# Mutating a minibinder against a HicA family toxin

The target, a HicA family addiction module toxin from candidate-phyla bacteria (possibly a single domain): MPKLYSARVIIKSFKKAGFYKVSQKGSHVKLKGFWRGKLQTIIIPNHKEVAMGTFQSILNQASMTLEEFLKVIFLPFFFKPEAFSQNL

The starting 70-residue minibinder: EEEEERKRRILRILFGLYLIVPAIAAIVFLRTKEAEEEGDEEAEDRLARRLNELRMMQHILEQMAEAVSQ

In silico complex, binder last:
Amino acid sequence: MPKLYSARVIIKSFKKAGFYKVSQKGSHVKLKGFWRGKLQTIIIPNHKEVAMGTFQSILNQASMTLEEFLKVIFLPFFFKPEAFSQNL
Amino acid sequence: EEEEERKRRILRILFGLYLIVPAIAAIVFLRTKEAEEEGDEEAEDRLARRLNELRMMQHILEQMAEAVSQ
């Protein structure tokens, strides 16, 4: 179900995922955050309604799927014990 | 034999540390939501940086566990 989100909502959601604002240049906000073993950089256009294609592009910049994004803003931390499971 | 026991002991220590990280992260996440509801953008940014640091620490612990297991 596609929703149109405001830039404010998208930015606040990424902050809950551990992305933080590093700069704002005109109508664009740059965030950085550690995700999937890398420090990701995303650029969010500061619009009241962000088109779905633009939102998908932002997710791609963060190396996230929509499912991961929704999971992270609902349950912000993941638990991956499989690296330890054989030896516990 | 002895090496495998040593590896298991190290992995147990790493796992203990690994469990502490998400507990702290849950607290920071809740504080971030409170800051958002209060409109405190400086607190939001500060807490987001804390979450970022905790996610990095989690990754480091996972990498250490994999290195020990190999």

The binder's first helix lay along the target's phenylalanine-rich tail, from Pro76 to Leu88. Its second helix crossed target Tyr20 and Phe34, and both reached a target helix bearing Lys12, Lys15 and Lys16. All structures and outcomes here were computed, not measured.

Each trial mutated the binder and was compared with the baseline, the best design up to that point.

## Trial 1: P22H/D45N/Q58A

Binder Pro22 touched target Phe79, Asp45 formed a salt bridge with target Lys15, and Gln58 met target Phe77 and the Phe78 backbone. The mutations strengthened predicted binding and became the baseline.

His22 contacted target Phe77 and Phe79, while Ala58 had no steady partner. Asn45 lay against target Lys15, Tyr20 and Lys21, hydrogen-bonding to the Lys21 backbone. That bond may have helped, as might removing a helix-distorting proline, but neither was tested alone.

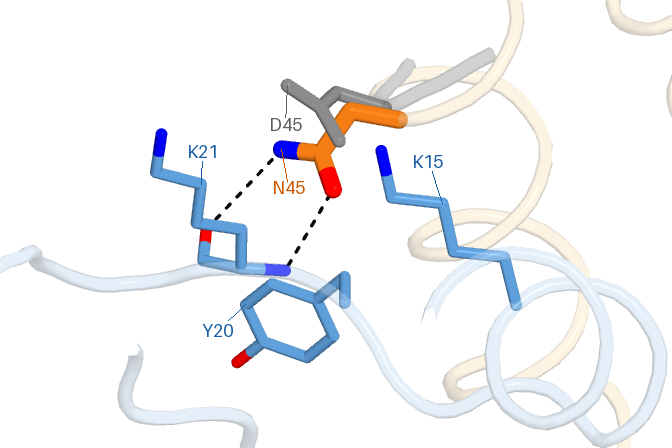
D45N beside target Lys15, Tyr20 and Lys21, with the old side chain gray, the new one orange and target residues blue. The close-ups each come from a single predicted structure, whose polar contacts are dashed; only those that persist from model to model count as bonds in the text.

## Trial 2: F15V/A48Y/E62Y

Binder Phe15 nestled among target Phe79, Pro81, Phe84 and Leu88. Ala48 touched target Lys15 and Tyr20, and Glu62 touched target Lys80. In this variant, modelled binding was far weaker than in the baseline.

No reliable pose emerged, so contacts cannot explain the loss. Valine may have underfilled a hydrophobic patch, or tyrosine crowded alanine's space.

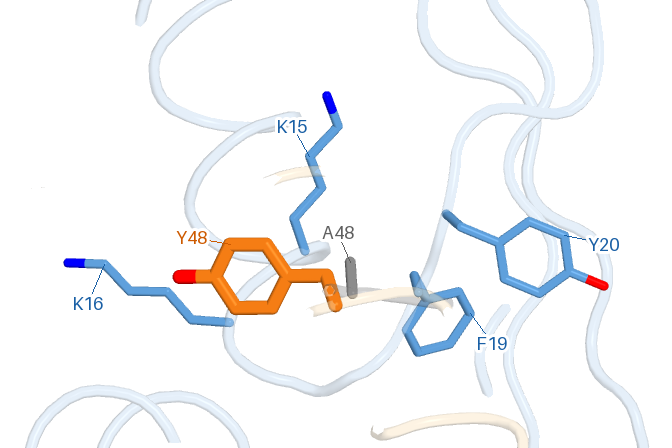
A48Y with target Lys15, Lys16, Phe19 and Tyr20.

## Trial 3: L51Y

Binder Leu51, on the second helix, rested against target Gly18. In silico, L51Y lowered affinity sharply.

Tyr51 kept that contact and hydrogen-bonded to the target's Pro76 backbone, but binder Phe29 lost target Ile73 and Phe74, and binder Ala25 lost target Phe77. The larger ring probably disturbed neighbouring packing worth more than its new bond.

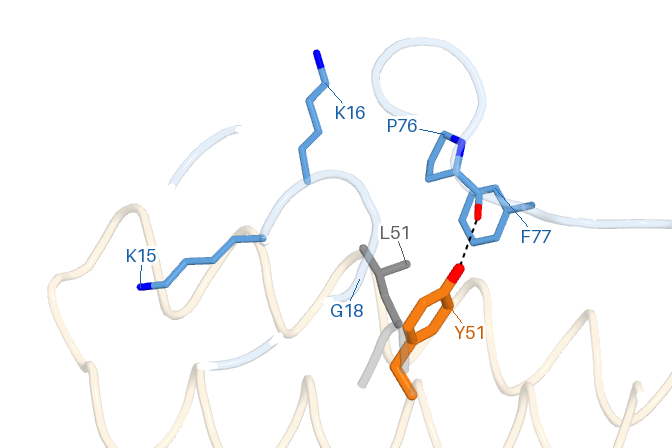
L51Y among target Lys15, Lys16, Gly18, Pro76 and Phe77.

## Trial 4: S69N

Ser69, near the binder's C-terminus, only grazed target Ala83 and Asn87. S69N left predicted binding essentially unchanged and was not kept.

Asn69 hydrogen-bonded to the target's Ala83 backbone. At an interface edge, such a bond may merely replace one with water.

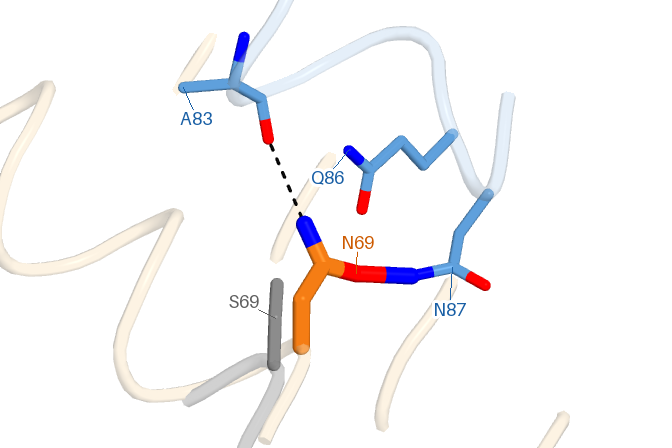
S69N near target Ala83, Gln86 and Asn87.

## Trial 5: R55K/M56E/E62D

Binder Arg55 hydrogen-bonded to the target backbone at Ala17, Phe34 and Pro76. Met56 touched target Phe34, and Glu62 target Lys80. The variant's computed binding was weaker than the baseline's.

Lys55 lost the Pro76 bond and arginine's packing against target Phe34, Trp35 and Phe77. Glu56 placed a charge against target Phe34, and the shorter Asp62 no longer reached target Lys80. Any of these could have contributed.

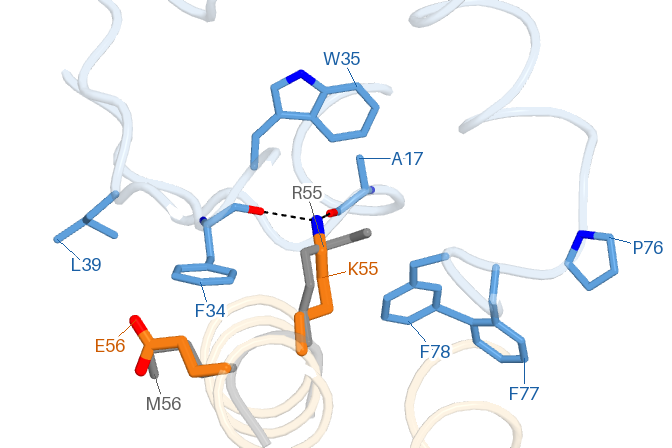
R55K/M56E with target residues including Ala17, Phe34, Trp35 and Pro76.

## Trial 6: L11T

Binder Leu11, early in the first helix, touched target Asn87. L11T was predicted to raise affinity and joined the baseline.

Thr11 contacted target Phe84, Asn87 and Leu88, while binder His22 and Ala25 switched from target Phe77 to Phe78. A compact, partly polar side chain apparently suited this mixed polar and oily stretch of tail.

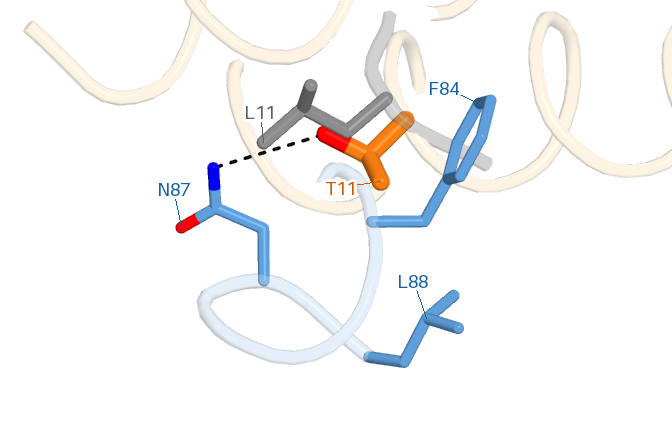
L11T beside target Phe84, Asn87 and Leu88.

## Trial 7: R8K/T11K/R50M

Binder Arg8 brushed target Asn87, Thr11 held its tail contacts, and Arg50 had no steady partner. The mutations weakened predicted binding.

Lys8 and Met50 behaved like their predecessors, but Lys11 retained only target Phe84. A long, charged residue at position 11 was the likeliest cause, though it was not isolated.

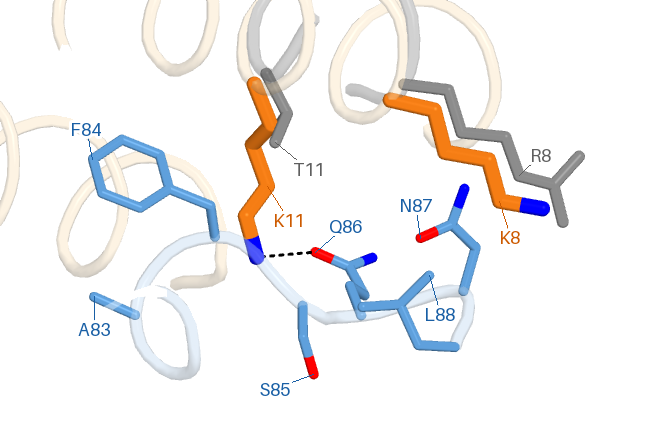
R8K/T11K along target Ala83 through Leu88.

## Trial 8: Y18I

Binder Tyr18 lay against target Phe79, Lys80 and Phe84 and hydrogen-bonded to the Phe78 and Lys80 backbones. With Y18I, modelled binding was weaker than in the baseline.

Ile18 made no lasting contact, and binder Thr11 and Leu14 lost target Phe84. Isoleucine presumably lacked the reach and hydroxyl group to hold the tail.

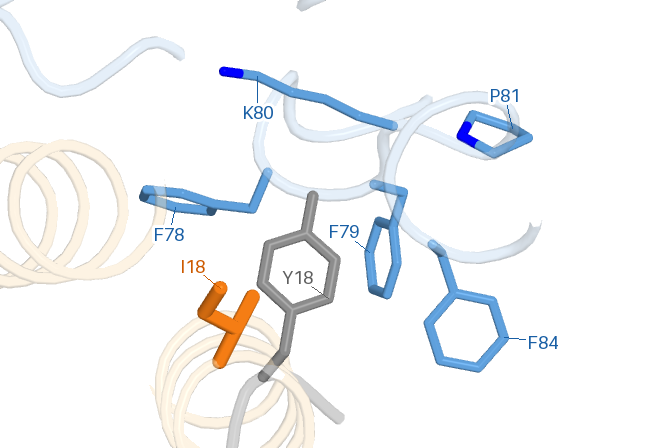
Y18I with target Phe78, Phe79, Lys80, Pro81 and Phe84.

## Trial 9: Y18R/E36M/S69L

Binder Tyr18 held the tail as before, Glu36 touched target Lys12 and paired with Lys16, and Ser69 skimmed target Gln86 and Asn87. In silico, affinity hardly changed, and the baseline stayed.

The pose shifted. Arg18 touched target Phe84, Met36 lay against both lysines, and Leu69 had no steady partner. A new salt bridge from binder Glu44 to target Lys15 may have helped offset lost tail contacts.

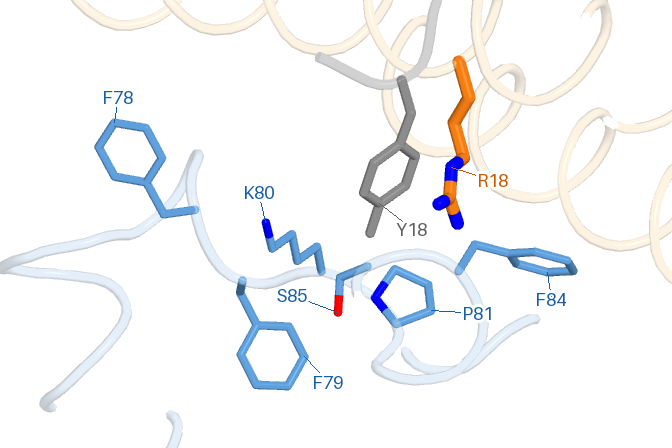
Y18R with target Phe78 through Pro81, Phe84 and Ser85.

## Trial 10: F15D

Binder Phe15 sat among target Pro81, Phe84 and Leu88. F15D greatly weakened predicted binding.

Asp15 kept only target Phe84, and binder Thr11 lost its tail contacts. A carboxylate is costly to strip of water, which probably made it a poor partner for this oily patch.

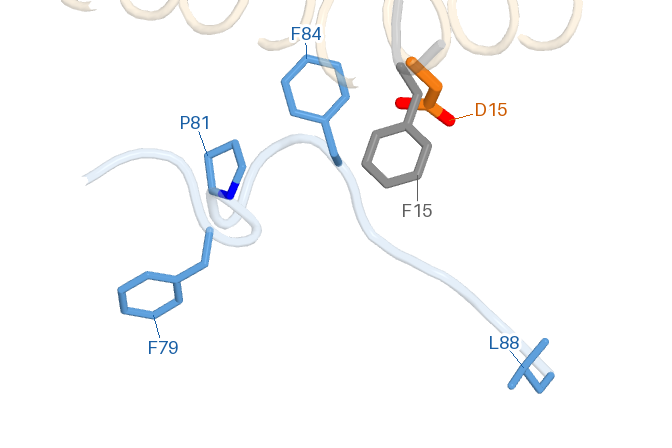
F15D among target Phe79, Pro81, Phe84 and Leu88.

## Trial 11: A26P/N45E/H59Y

Binder Ala26 had no steady contact, Asn45 bonded to the target's Lys21 backbone, and His59 touched target Phe34. This variant's computed binding was far weaker than the baseline's.

The pose was too uncertain to interpret. Proline within the first helix is a plausible cause, since it interrupts helical hydrogen bonding, but losing Asn45 may also have mattered.

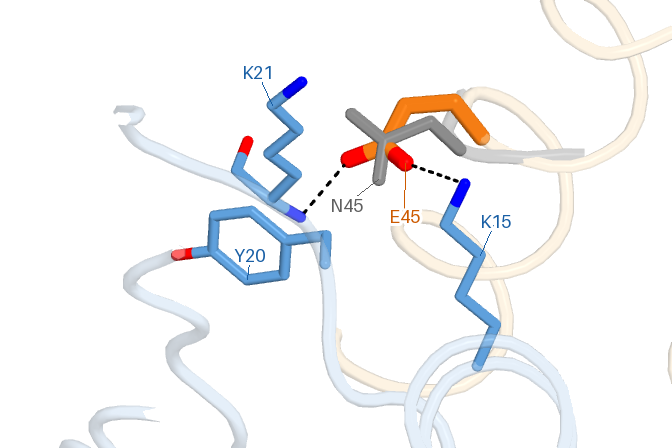
N45E with target Lys15, Tyr20 and Lys21.

## Trial 12: L14Y/F29D/R49Y

Binder Leu14 touched target Phe84, Phe29 lay against target Lys16, Ile73 and Leu75, and Arg49 met target Tyr20. The mutations were predicted to lower affinity.

Tyr49 kept its partner, but Tyr14 only grazed target Phe84 and Asp29 had no steady contact. Lost hydrophobic packing along the first helix was the likely cost.

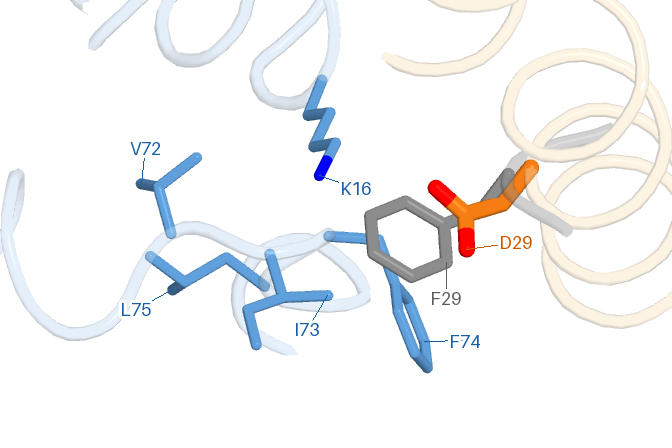
F29D near target Lys16 and Val72 through Leu75.

## Trial 13: E41D/N52G/A65G

On the binder's second helix, Glu41 brushed target Lys15, and Ala65 touched target Ala83 and Phe84. Asn52 met target Tyr20 and Gly33 and bonded to the Phe34 backbone. The mutations strengthened predicted binding and were carried forward.

All three new residues made only glancing contact. Elsewhere, binder Ala26 gained target Pro76, Met56 gained target Gly37, and Arg55 traded a target backbone bond at Phe34 for one at Lys16. Smaller side chains may have let the helices resettle, though the contacts do not clearly explain the gain.

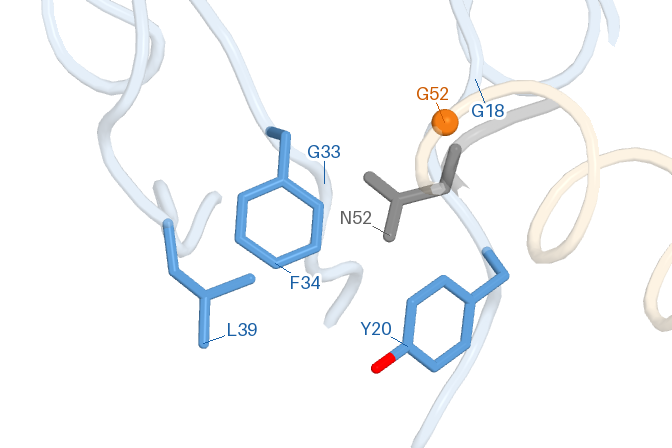
N52G among target Gly18, Tyr20, Gly33, Phe34 and Leu39.

## Trial 14: S69N

Binder Ser69 now hydrogen-bonded to target Asn87. With S69N, modelled binding was about as strong as in the baseline, which was retained.

Asn69 bonded to the same residue, while binder Thr11 lost its bond to target Asn87 and its contact with Leu88. Position 69 again seemed tolerant.

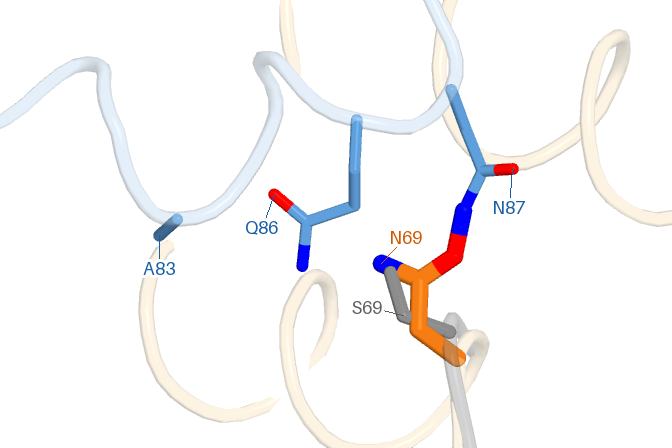
S69N beside target Ala83, Gln86 and Asn87.

## Trial 15: R46E/H59Y/G65A

Binder Arg46 had no steady partner, His59 touched target Arg36 and Gly37, and Gly65 skimmed target Ala83 and Phe84. In silico, affinity stayed about the same, and the mutations were dropped.

Glu46 remained unengaged, Tyr59 added a bond to the target's Arg36 backbone, and Ala65 met target Phe84. Binder Thr11 lost its bond to target Asn87, perhaps cancelling those gains.

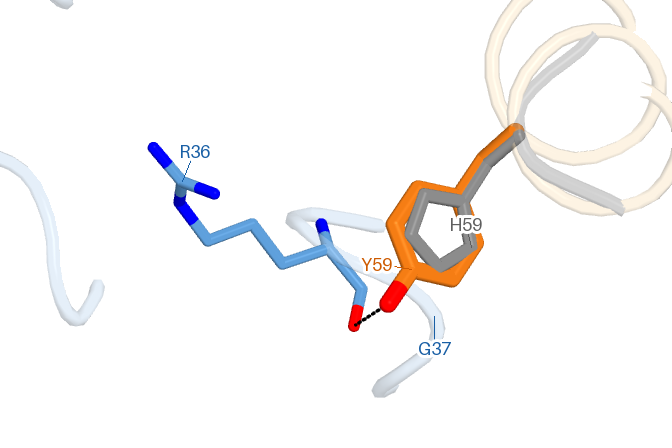
H59Y beside target Arg36 and Gly37.

## Trial 16: T32I

Binder Thr32, on the first helix, grazed target Lys15. T32I left predicted binding roughly unchanged and was not kept.

Ile32 only brushed target Lys15 and Lys16, probably burying too little surface to matter.

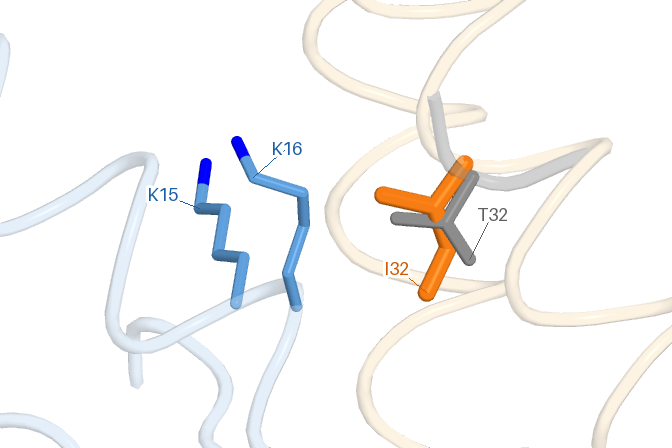
T32I near target Lys15 and Lys16.

## The resulting design

The best design carried L11T/P22H/E41D/D45N/N52G/Q58A/A65G and was predicted, with a confidently modelled interface, to bind far better than the start.

Its sequence: EEEEERKRRITRILFGLYLIVHAIAAIVFLRTKEAEEEGDDEAENRLARRLGELRMMAHILEQMGEAVSQ

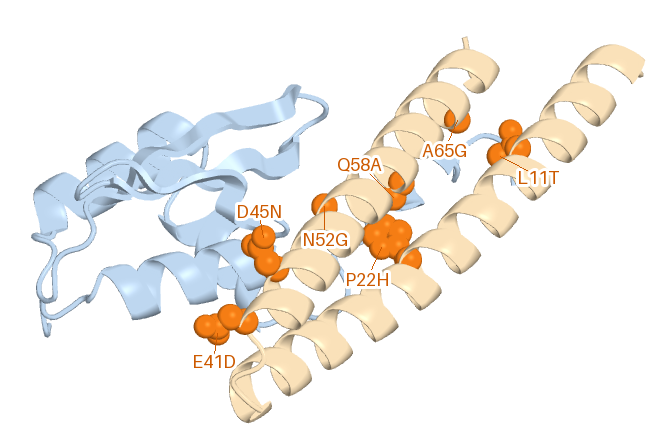
The final complex, with the target pale blue, the binder pale orange and mutated side chains as orange spheres.

## What this target wants from a binder

The predictions favored hydrophobic cover for the target's tail. Binder Phe15 against target Phe84 and Leu88 had the clearest support, alongside compact Thr11 and Tyr18, which bonded to the target backbone. Arginine at 18 was tolerated in combination, whereas isoleucine alone was not. Binder Phe29 covered target Ile73 through Pro76.

Elsewhere, the favored design paired binder Glu36 and Glu44 with target lysines and kept leucine at 51. Combined mutations suggested, less firmly, backbone-bonding Asn45 and Arg55, histidine at 22 and small residues at 48 and 52.

The predictions argued against aspartate at binder position 15 and tyrosine at 51, and probably against aspartate at 29, lysine at 11 and mid-helix proline. An added hydrogen bond did not guarantee a gain, particularly at the rim or when neighbouring packing was lost.